# Nanobody variants against the antirestriction protein ArdA

ArdA from Bacillota is an antirestriction protein, one of a family of acidic DNA mimics. The sequence used here may represent a single domain.

Target sequence: MQTNTIFSVFVENLSELNEGNMVGCWVEFPCDYDEWKEVLAKIGNPEEIIITDTENYTELESLPINQYSSYSDIQEIAEYIEYLQDDQYKEDLFTAVYNSVASNFEEAKEAVEEERYTLMQGYTMAEYSEMLAKECYTIPDELAPYIDWEGYADNLRVSGYTETEKGVLIEEY

Starting nanobody (VHH): QLQLVESGGGLVQAGGSMRLSCAASRNIRLYVVGWHRQAPGKQRELVAKIAGDSTNYADSVKGRFTISRDNTKNTVYLQMNSLKVEDTAVYYCAAYYLESTTEYWGQGTQVTVSS

Here is the predicted structure of the unmutated complex.
């Protein structure tokens, strides 16, 4: 079990692929440049490589990696995701933004770093709505089980709020 | 960053009415939004708040003041009726999300109630 692998990519020698040969290997990222040189040597020091597969160990719905992605592009992506792991809130926030509202990885990164969103981490809309109501009301214990918090929440949903698996995502713009 | 701008303050005679507005730069339906006031020489006090569809009032203004929200204009109002000289203060609009330490404040609007 690899504890620091963010994702893996399958890197192939393009010249060999054009000749009908599969000469490639799986590479775990982040992968420093010395490790990358060893990978290139293993597959014949090709003039060009091609990325033909990925294995995603993240909660991101897709990786912004395609067959033309360079080492530096892939490494920057991996390093940013690894950086997010230091802060559970920021990791959840980026995941929510990337999976639900952002058009691409760079937009999501920009949105998070510029604080364009706030995540009510771990709350459903119903749970957050209940908290809002309780800010102003005292609800008798004998009545609390009968309140339809999902119905109450339906009246609060507006543009600029998105329910995600990480919580309620709120646009600050 | 959320911006709040108060308006509607001024001079009014005791027994009169006045409506304050707090215009927000974006949707505030999920914020707790409150009106606070600070009279000369006194500490700032909460007057009324709105959270979702629920409202709460300080005892000193119950039955006289009403807080409301117009979601189409991102604006929160404070309707003040039966005004007393004791209501004279600078009134501030404030907003925050629950579980957040960040509070947003407007610049304030003066309300002066003359006898």
């Amino acid at each position: 079990m690899q504890t620091n692998t963010i994702f893996s990519v399958f890197v192939e020698n393009l010249s060999e692929l054009n000749e009908g040969n599969m000469v490639g290997c799986w590479v775990e990222f982040p992968c420093d440049y010395d490790e990358w040189k060893e990978v290139l040597a293993k597959i014949g020091n090709p003039e060009e490589i091609i990325i033909t597969d990925t294995e995603n160990y993240t909660e991101l719905e897709s990786l912004p990696i395609n067959q033309y992605s360079s080492y530096s592009d892939i490494q920057e992506i991996a390093e940013y995701i690894e950086y997010l792991q230091d802060d559970q809130y920021k990791e959840d926030l980026f995941t929510a933004v990337y999976n639900s509202v952002a058009s691409n990885f760079e937009e999501a990164k920009e949105a998070v770093e510029e604080e364009r969103y706030t995540l009510m981490q771990g709350y459903t809309m119903a749970e957050y709505s209940e908290m809002l109501a309780k800010e102003c009301y005292t609800i008798p214990d004998e009545l609390a089980p009968y309140i339809d918090w999902e119905g109450y929440a339906d009246n609060l949903r507006v543009s600029g709020y998105t329910e995600t698996e990480k919580g309620v995502l709120i646009e600050e713009y | 960053q959320l911006q709040l701008v108060e308006s509607g303050g001024g001079l009014v005679q005791a027994g009169g009415s006045m409506r304050l507005s707090c215009a927000a730069s974006r949707n505030i339906r999920l914020y707790v939004v409150g009106w606070h006031r600070q009279a000369p020489g006194k500490q700032r006090e909460l007057v009324a708040k709105i959270a979702g569809d629920s409202t709460n009032y300080a005892d000193s203004v119950k039955g006289r003041f009403t807080i409301s929200r117009d979601n189409t204009k991102n604006t929160v109002y404070l309707q003040m009726n039966s005004l007393k000289v004791e209501d004279t203060a600078v009134y501030y609009c404030a907003a925050y999300y629950l579980e957040s330490t960040t509070e947003y404040w407007g610049q304030g609007t003066q309300v002066t109630v003359s006898s």

The site lay in the target's C-terminal portion. It included helical residues such as Y128, M131, L132, E135, C136 and Y152, strand residues such as T118, M120, Y161 and I170, and loop residues such as Y137 and E172. Numbering is sequential along each chain and follows no antibody scheme.

All structures and binding changes described here were computed from a model, and none was measured. Each variant was made from the best design so far and compared with it.

## L30→I

With L30→I in CDR1, the binder was predicted to hold the target about as tightly as the starting design did. Leucine had rested against target M125, Y128, L156, Y161 and I170, with its backbone hydrogen-bonded to Y128 and Y161. Isoleucine kept only the I170 contact. The binder shifted, however, and its R29 formed hydrogen bonds to the target backbone at S159 and E171, which may have compensated. Leucine was retained.

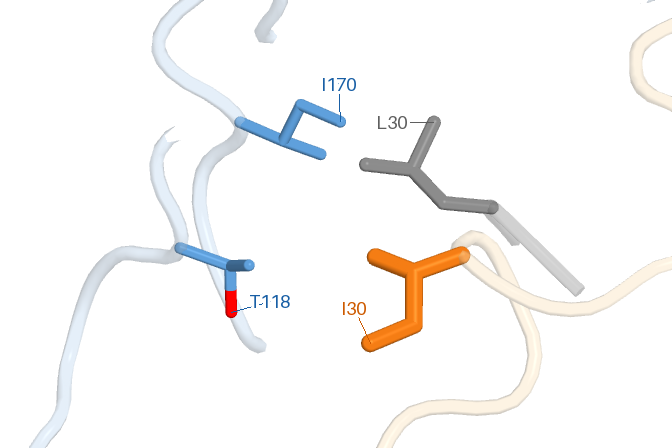
L30→I with the old binder laid onto the new pose, showing the old side chain in gray, the new one in orange and target T118 and I170 in blue. Dashes in these pictures mark polar contacts in a single prediction; a bond that most other predictions lack is treated as absent in the text.

## S54→I

Adopting S54→I in CDR2 was expected to weaken the hold on the target. Serine had hydrogen-bonded to the backbone of target L132 and lain against C136 and Y137. The variant could not be placed reliably, so its contacts offered no explanation. One possibility is that a bulky side chain branching close to the backbone fitted poorly here. The mutation was dropped.

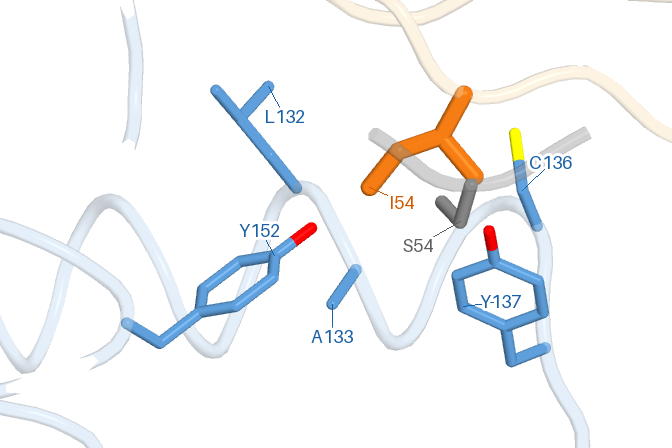
S54→I with target L132, A133, C136, Y137 and Y152.

## I50→V

In predicted binding, the I50→V variant was essentially unchanged. This CDR2 isoleucine had only grazed target C136, and the shorter valine made no consistent contact with the target. Removing a methylene probably mattered little because the side chain was hardly part of the interface. Isoleucine stayed.

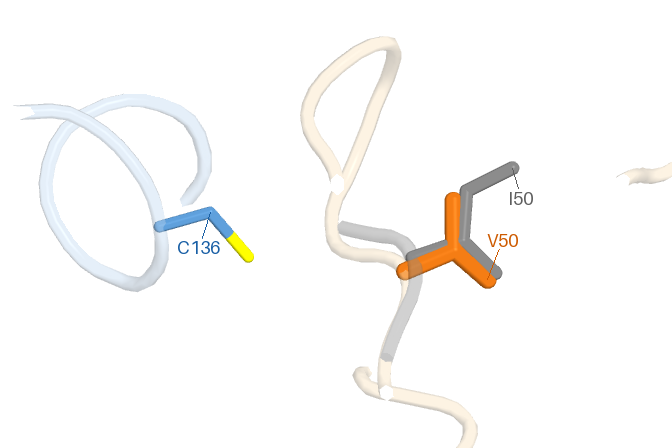
I50→V with target C136.

## L30→N

With L30→N introduced, the binder's modelled affinity fell. Leucine had sat among the aromatic and aliphatic side chains of target M125, Y128, L156, Y161 and I170, whereas the asparagine variant had no dependable bound arrangement. Asparagine is close to leucine in size, but its amide is costly to bury without hydrogen-bond partners. Since isoleucine had been tolerated, the position appeared to need hydrophobic character more than an exact shape. The mutation was not kept.

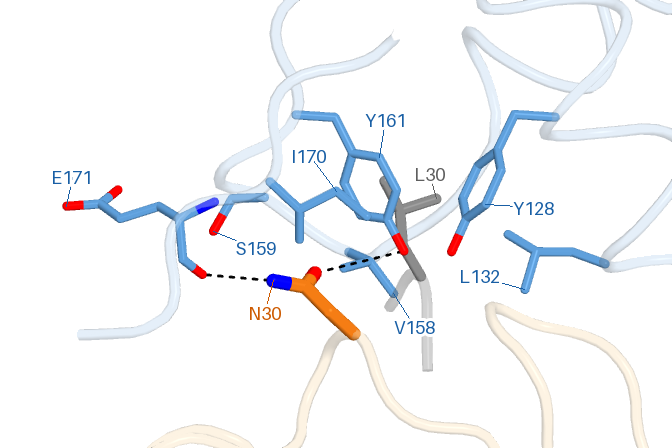
L30→N with target Y128, L132, V158, S159, Y161, I170 and E171.

## S54→F

For S54→F, the computed verdict was roughly neutral. Phenylalanine gave up serine's hydrogen bond to the backbone of target L132 and spread across L132, A133, C136, Y137 and Y152. Elsewhere, binder R26 lost its hydrogen bond to the backbone of target E172. The broader packing may have balanced those losses, and the tolerance for a ring suggested that size alone had not been isoleucine's problem. The starting design remained the best so far.

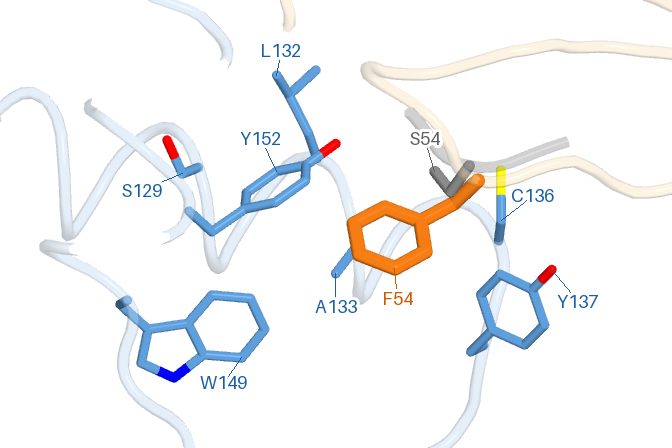
S54→F with target S129, L132, A133, C136, Y137, W149 and Y152.

## L98→V

Predicted binding after L98→V in CDR3 was stronger. Like leucine, valine nestled against target Y128, M131, L132 and E135 and made a backbone hydrogen bond to Y128, so its own contacts did not explain the gain.

The differences lay around it. Binder Y96 and Y97 gained packing against target E135 and E172 respectively, and binder S54 gained a hydrogen bond to target Y152, while binder N27, A51 and D53 lost some packing. A shorter hydrophobic side chain may have let the loops settle more comfortably against the target. L98→V was carried forward.

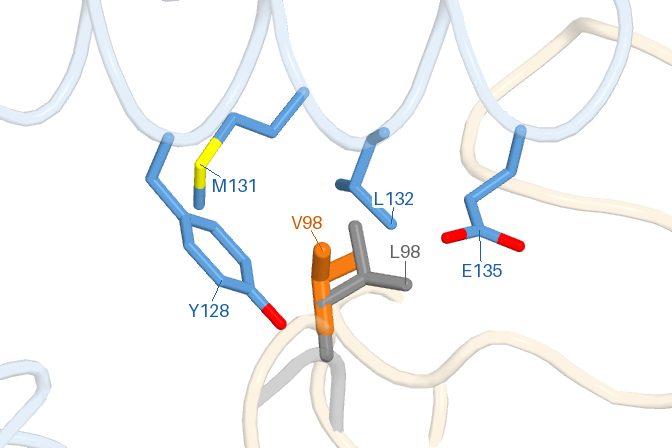
L98→V with target Y128, M131, L132 and E135.

## T55→R

With T55→R in CDR2, the binder was predicted to bind much like the best design so far. Threonine and arginine both merely brushed target C136 and Y137. A positive charge might seem a natural match for an acidic target, but this arginine formed no salt bridge, which probably explained its lack of effect. Threonine was retained.

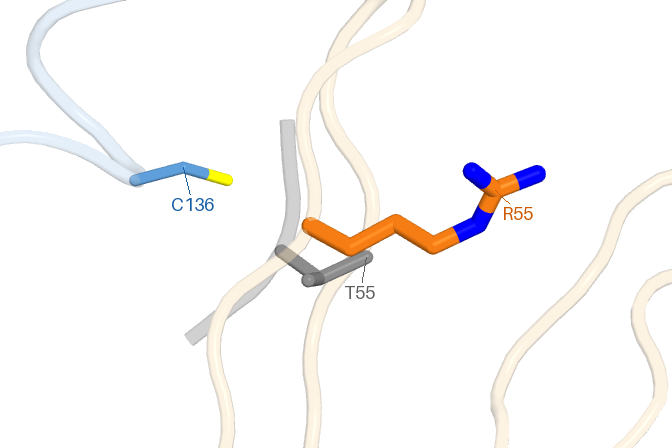
T55→R with target C136.

## S54→E

Adopting S54→E was expected to tighten the hold on the target. In the V98 background, serine had touched target C136 and Y137 and hydrogen-bonded to Y152. Glutamate preserved those interactions, adding packing against Y152 and a hydrogen bond to Y137. Binder R26 also gained a salt bridge to target E115.

Tyrosine hydroxyls are good donors to a carboxylate, which may be why an acidic side chain suited this patch of an acidic protein. The contacts alone did not show whether the local or the distant change mattered more. S54→E joined L98→V in the best design so far.

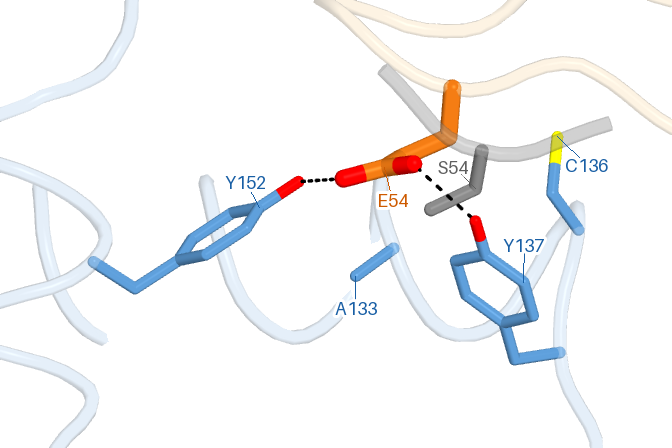
S54→E with target A133, C136, Y137 and Y152.

## Y97→F

In modelled binding, the Y97→F variant was impaired. The CDR3 tyrosine had lain across target T118, M120 and I170 while touching and hydrogen-bonding to E172. Phenylalanine kept the strand contacts but no longer engaged E172. Elsewhere, binder L30 gained contact with target M125, and binder R29 lost a salt bridge to target E171. Because the two side chains differ only by a hydroxyl, its bond to the target carboxylate was the likeliest source of tyrosine's advantage. Tyrosine stayed.

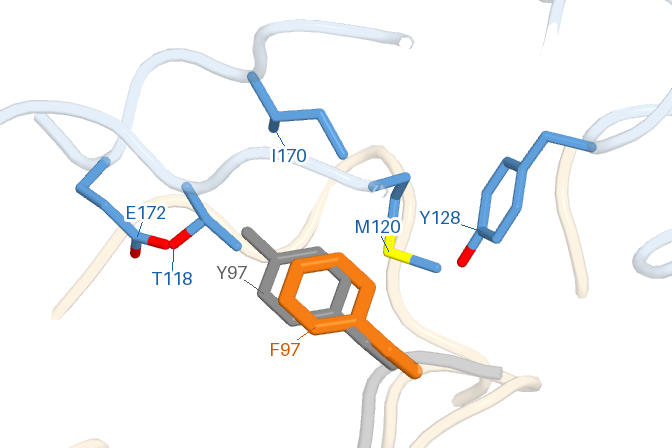
Y97→F with target T118, M120, Y128, I170 and E172.

## E54→A

With E54→A introduced, predicted affinity held about steady. Alanine still touched target C136 and Y137 but lacked glutamate's hydrogen bonds to Y137 and Y152 and its packing against Y152. The salt bridge from binder R26 to target E115 also disappeared.

The contacts did not explain why these losses cost so little, and the result cautioned against crediting glutamate's earlier gain to its polar bonds alone. Such bonds can be largely offset by the cost of stripping water from a charge. Glutamate was retained.

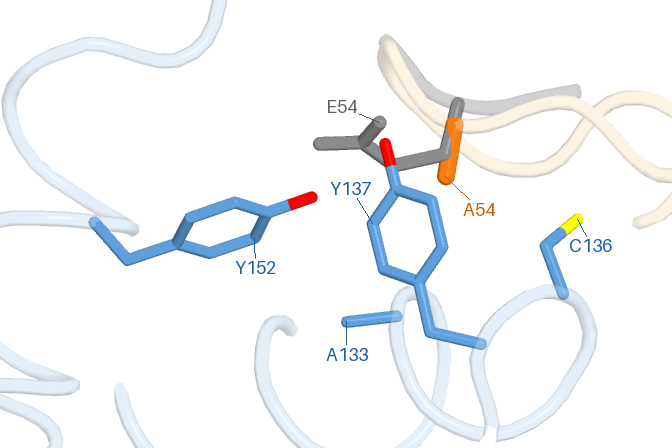
E54→A with target A133, C136, Y137 and Y152.

## Y31→R

For Y31→R in CDR1, the computed verdict was a gain. Tyrosine had touched and hydrogen-bonded to target E172, and arginine replaced those interactions with a salt bridge. Nearby, binder N27 gained a hydrogen bond to the backbone of target E171, while binder R29 lost its salt bridge to that residue. Unlike the arginine tried at binder position 55, this one paired with a carboxylate, which plausibly accounted for the benefit. Y31→R was carried forward with S54→E and L98→V.

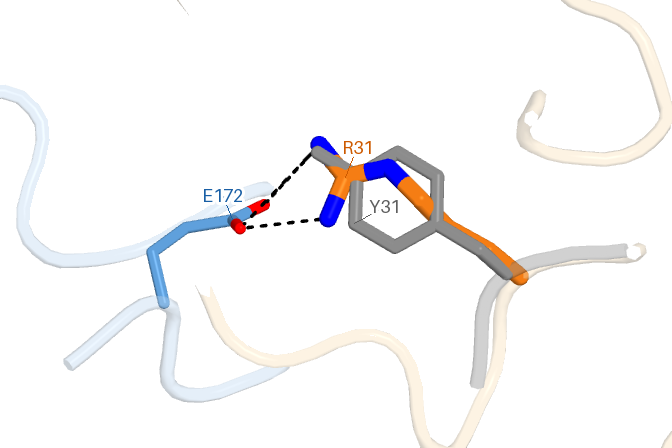
Y31→R with target E172.

## A51→Y

With A51→Y in CDR2, the binder was predicted to bind more loosely. Alanine had sat against target L132. Tyrosine kept that contact, reached C136 and hydrogen-bonded to Y161, but the binder moved on the target. Binder N27 and R29 picked up contacts near the target's C-terminus, while binder R26 lost packing against target E172 and Y173 and its hydrogen bond to Y173. The ring may have been too large for the original fit, despite its added contacts. Alanine stayed.

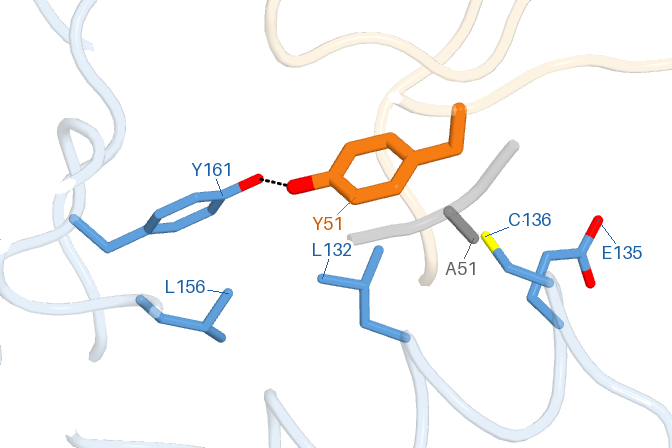
A51→Y with target L132, E135, C136, L156 and Y161.

## K49→Y

Adopting K49→Y in CDR2 was expected to weaken the hold on the target greatly. Lysine had engaged target E135 through both a salt bridge and a hydrogen bond to its backbone, whereas tyrosine scarcely reached it. Binder N56 also lost its hydrogen bond to the backbone of target C136, and binder R26 lost its polar links to target E115 and Y173. A rigid, neutral ring apparently could not stand in for a flexible amine at this acidic spot. The mutation was dropped.

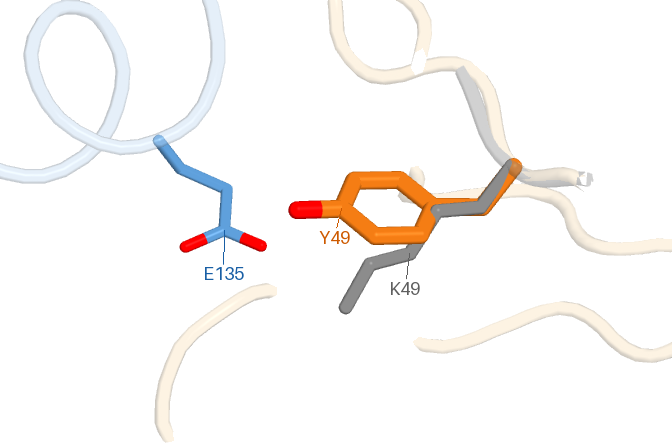
K49→Y with target E135, the old binder laid onto the new pose.

## V98→H

In predicted binding, the V98→H variant was severely impaired. Valine had fitted against target Y128, M131, L132 and E135. Histidine kept M131 and E135 and even hydrogen-bonded to the latter, but lost Y128 and L132. Binder R29 also lost contact with target V158. Both leucine and valine had covered this largely hydrophobic helix face, and a polar bond was probably a poor exchange for that packing. Valine was retained.

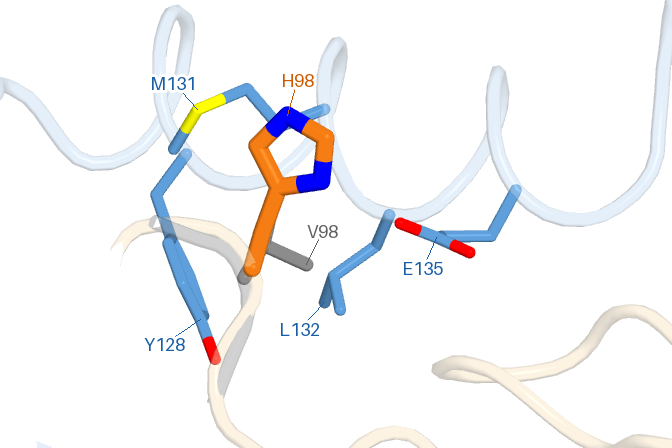
V98→H with target Y128, M131, L132 and E135.

## R26→K

With R26→K introduced in CDR1, modelled affinity stayed about level. Arginine had formed a salt bridge with target E115, lain against E172 and Y173, and hydrogen-bonded to Y173. Lysine kept only the E172 contact, while binder R29 regained its salt bridge to target E171. That pairing may have compensated, or the lost contacts with target loops may have been worth little. Arginine stayed.

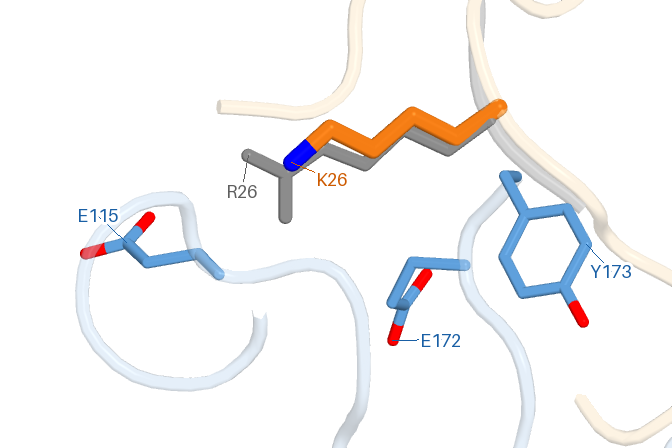
R26→K with target E115, E172 and Y173.

## E99→G

For E99→G in CDR3, the computed verdict was a loss. Glutamate had hydrogen-bonded to target Y123 and leaned on M131, whereas glycine only skimmed these residues and M120. The binder shifted, gaining contacts through its Q1, R29 and L30 but losing some between its R26 and target E172 and Y173. Glycine both removes a side chain and frees the backbone, and either effect could have unsettled CDR3. The mutation was not kept.

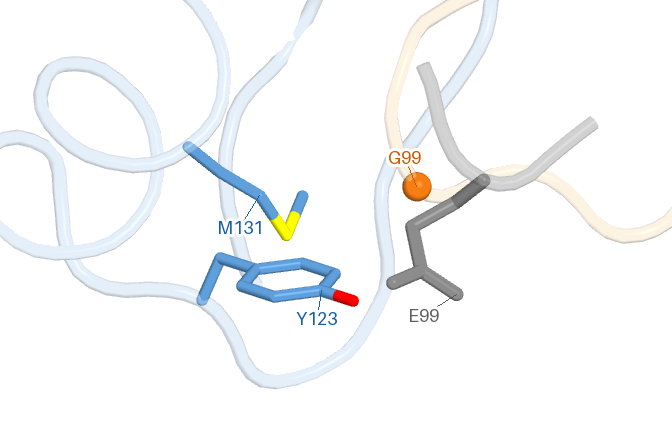
E99→G with target Y123 and M131.

## D53→F

Predicted binding after D53→F in CDR2 was weaker. Aspartate had lain against target L156 and R157 and hydrogen-bonded to the R157 backbone. Phenylalanine instead contacted Y152, N155 and L156, and its side chain could not make that bond. Binder L30 also lost packing against target Y128, as did binder R26 against target E172. A short polar side chain seemed to suit this target loop better than a large ring. Aspartate was retained.

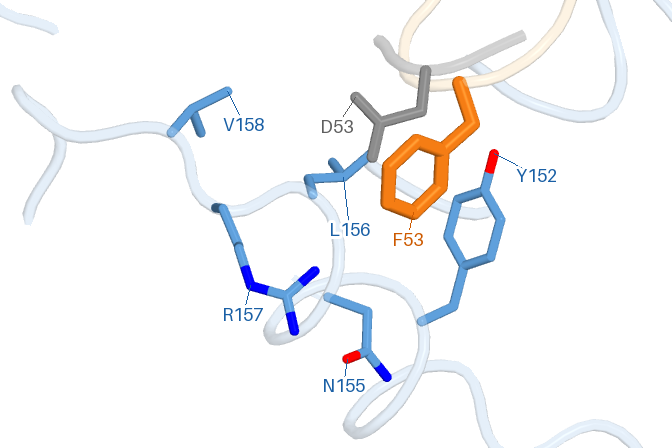
D53→F with target Y152, N155, L156, R157 and V158.

## Y31→R, S54→E and L98→V together

The best design overall carried Y31→R, S54→E and L98→V. It was predicted to bind far better than the starting nanobody, and its interface was modelled with confidence.

Final sequence: QLQLVESGGGLVQAGGSMRLSCAASRNIRLRVVGWHRQAPGKQRELVAKIAGDETNYADSVKGRFTISRDNTKNTVYLQMNSLKVEDTAVYYCAAYYVESTTEYWGQGTQVTVSS

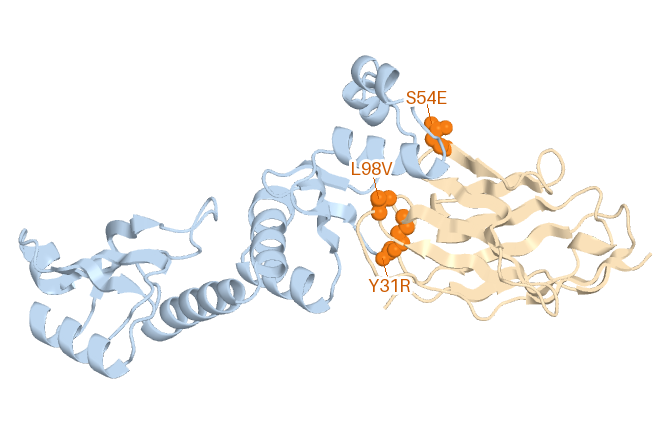
The whole final complex, with the target in pale blue, the binder in pale orange and the side chains that differ from the start as orange spheres.

## What the target wants from a binder

The predictions pointed most strongly to the target's helical face around Y128, M131, L132 and E135. There they favored lysine at binder position 49, paired with target E135, and a compact hydrophobic residue at binder position 98, with valine ahead of leucine. They also favored an aliphatic residue at binder position 30, near target I170, and both arginine at 31 and tyrosine at 97 to engage target E172.

Around that core, the predictions favored keeping binder A51 small and preserving the hydrogen-bonding side chains of binder D53 and E99. Glutamate suited binder position 54, with alanine about as good, while the substitutions tried at 26, 50 and 55 made little difference.

The binder changes to avoid, by these predictions, were above all K49→Y and V98→H. Also disfavored were asparagine at 30, large rings at 51 or 53, isoleucine at 54, removal of the hydroxyl at 97 and glycine at 99.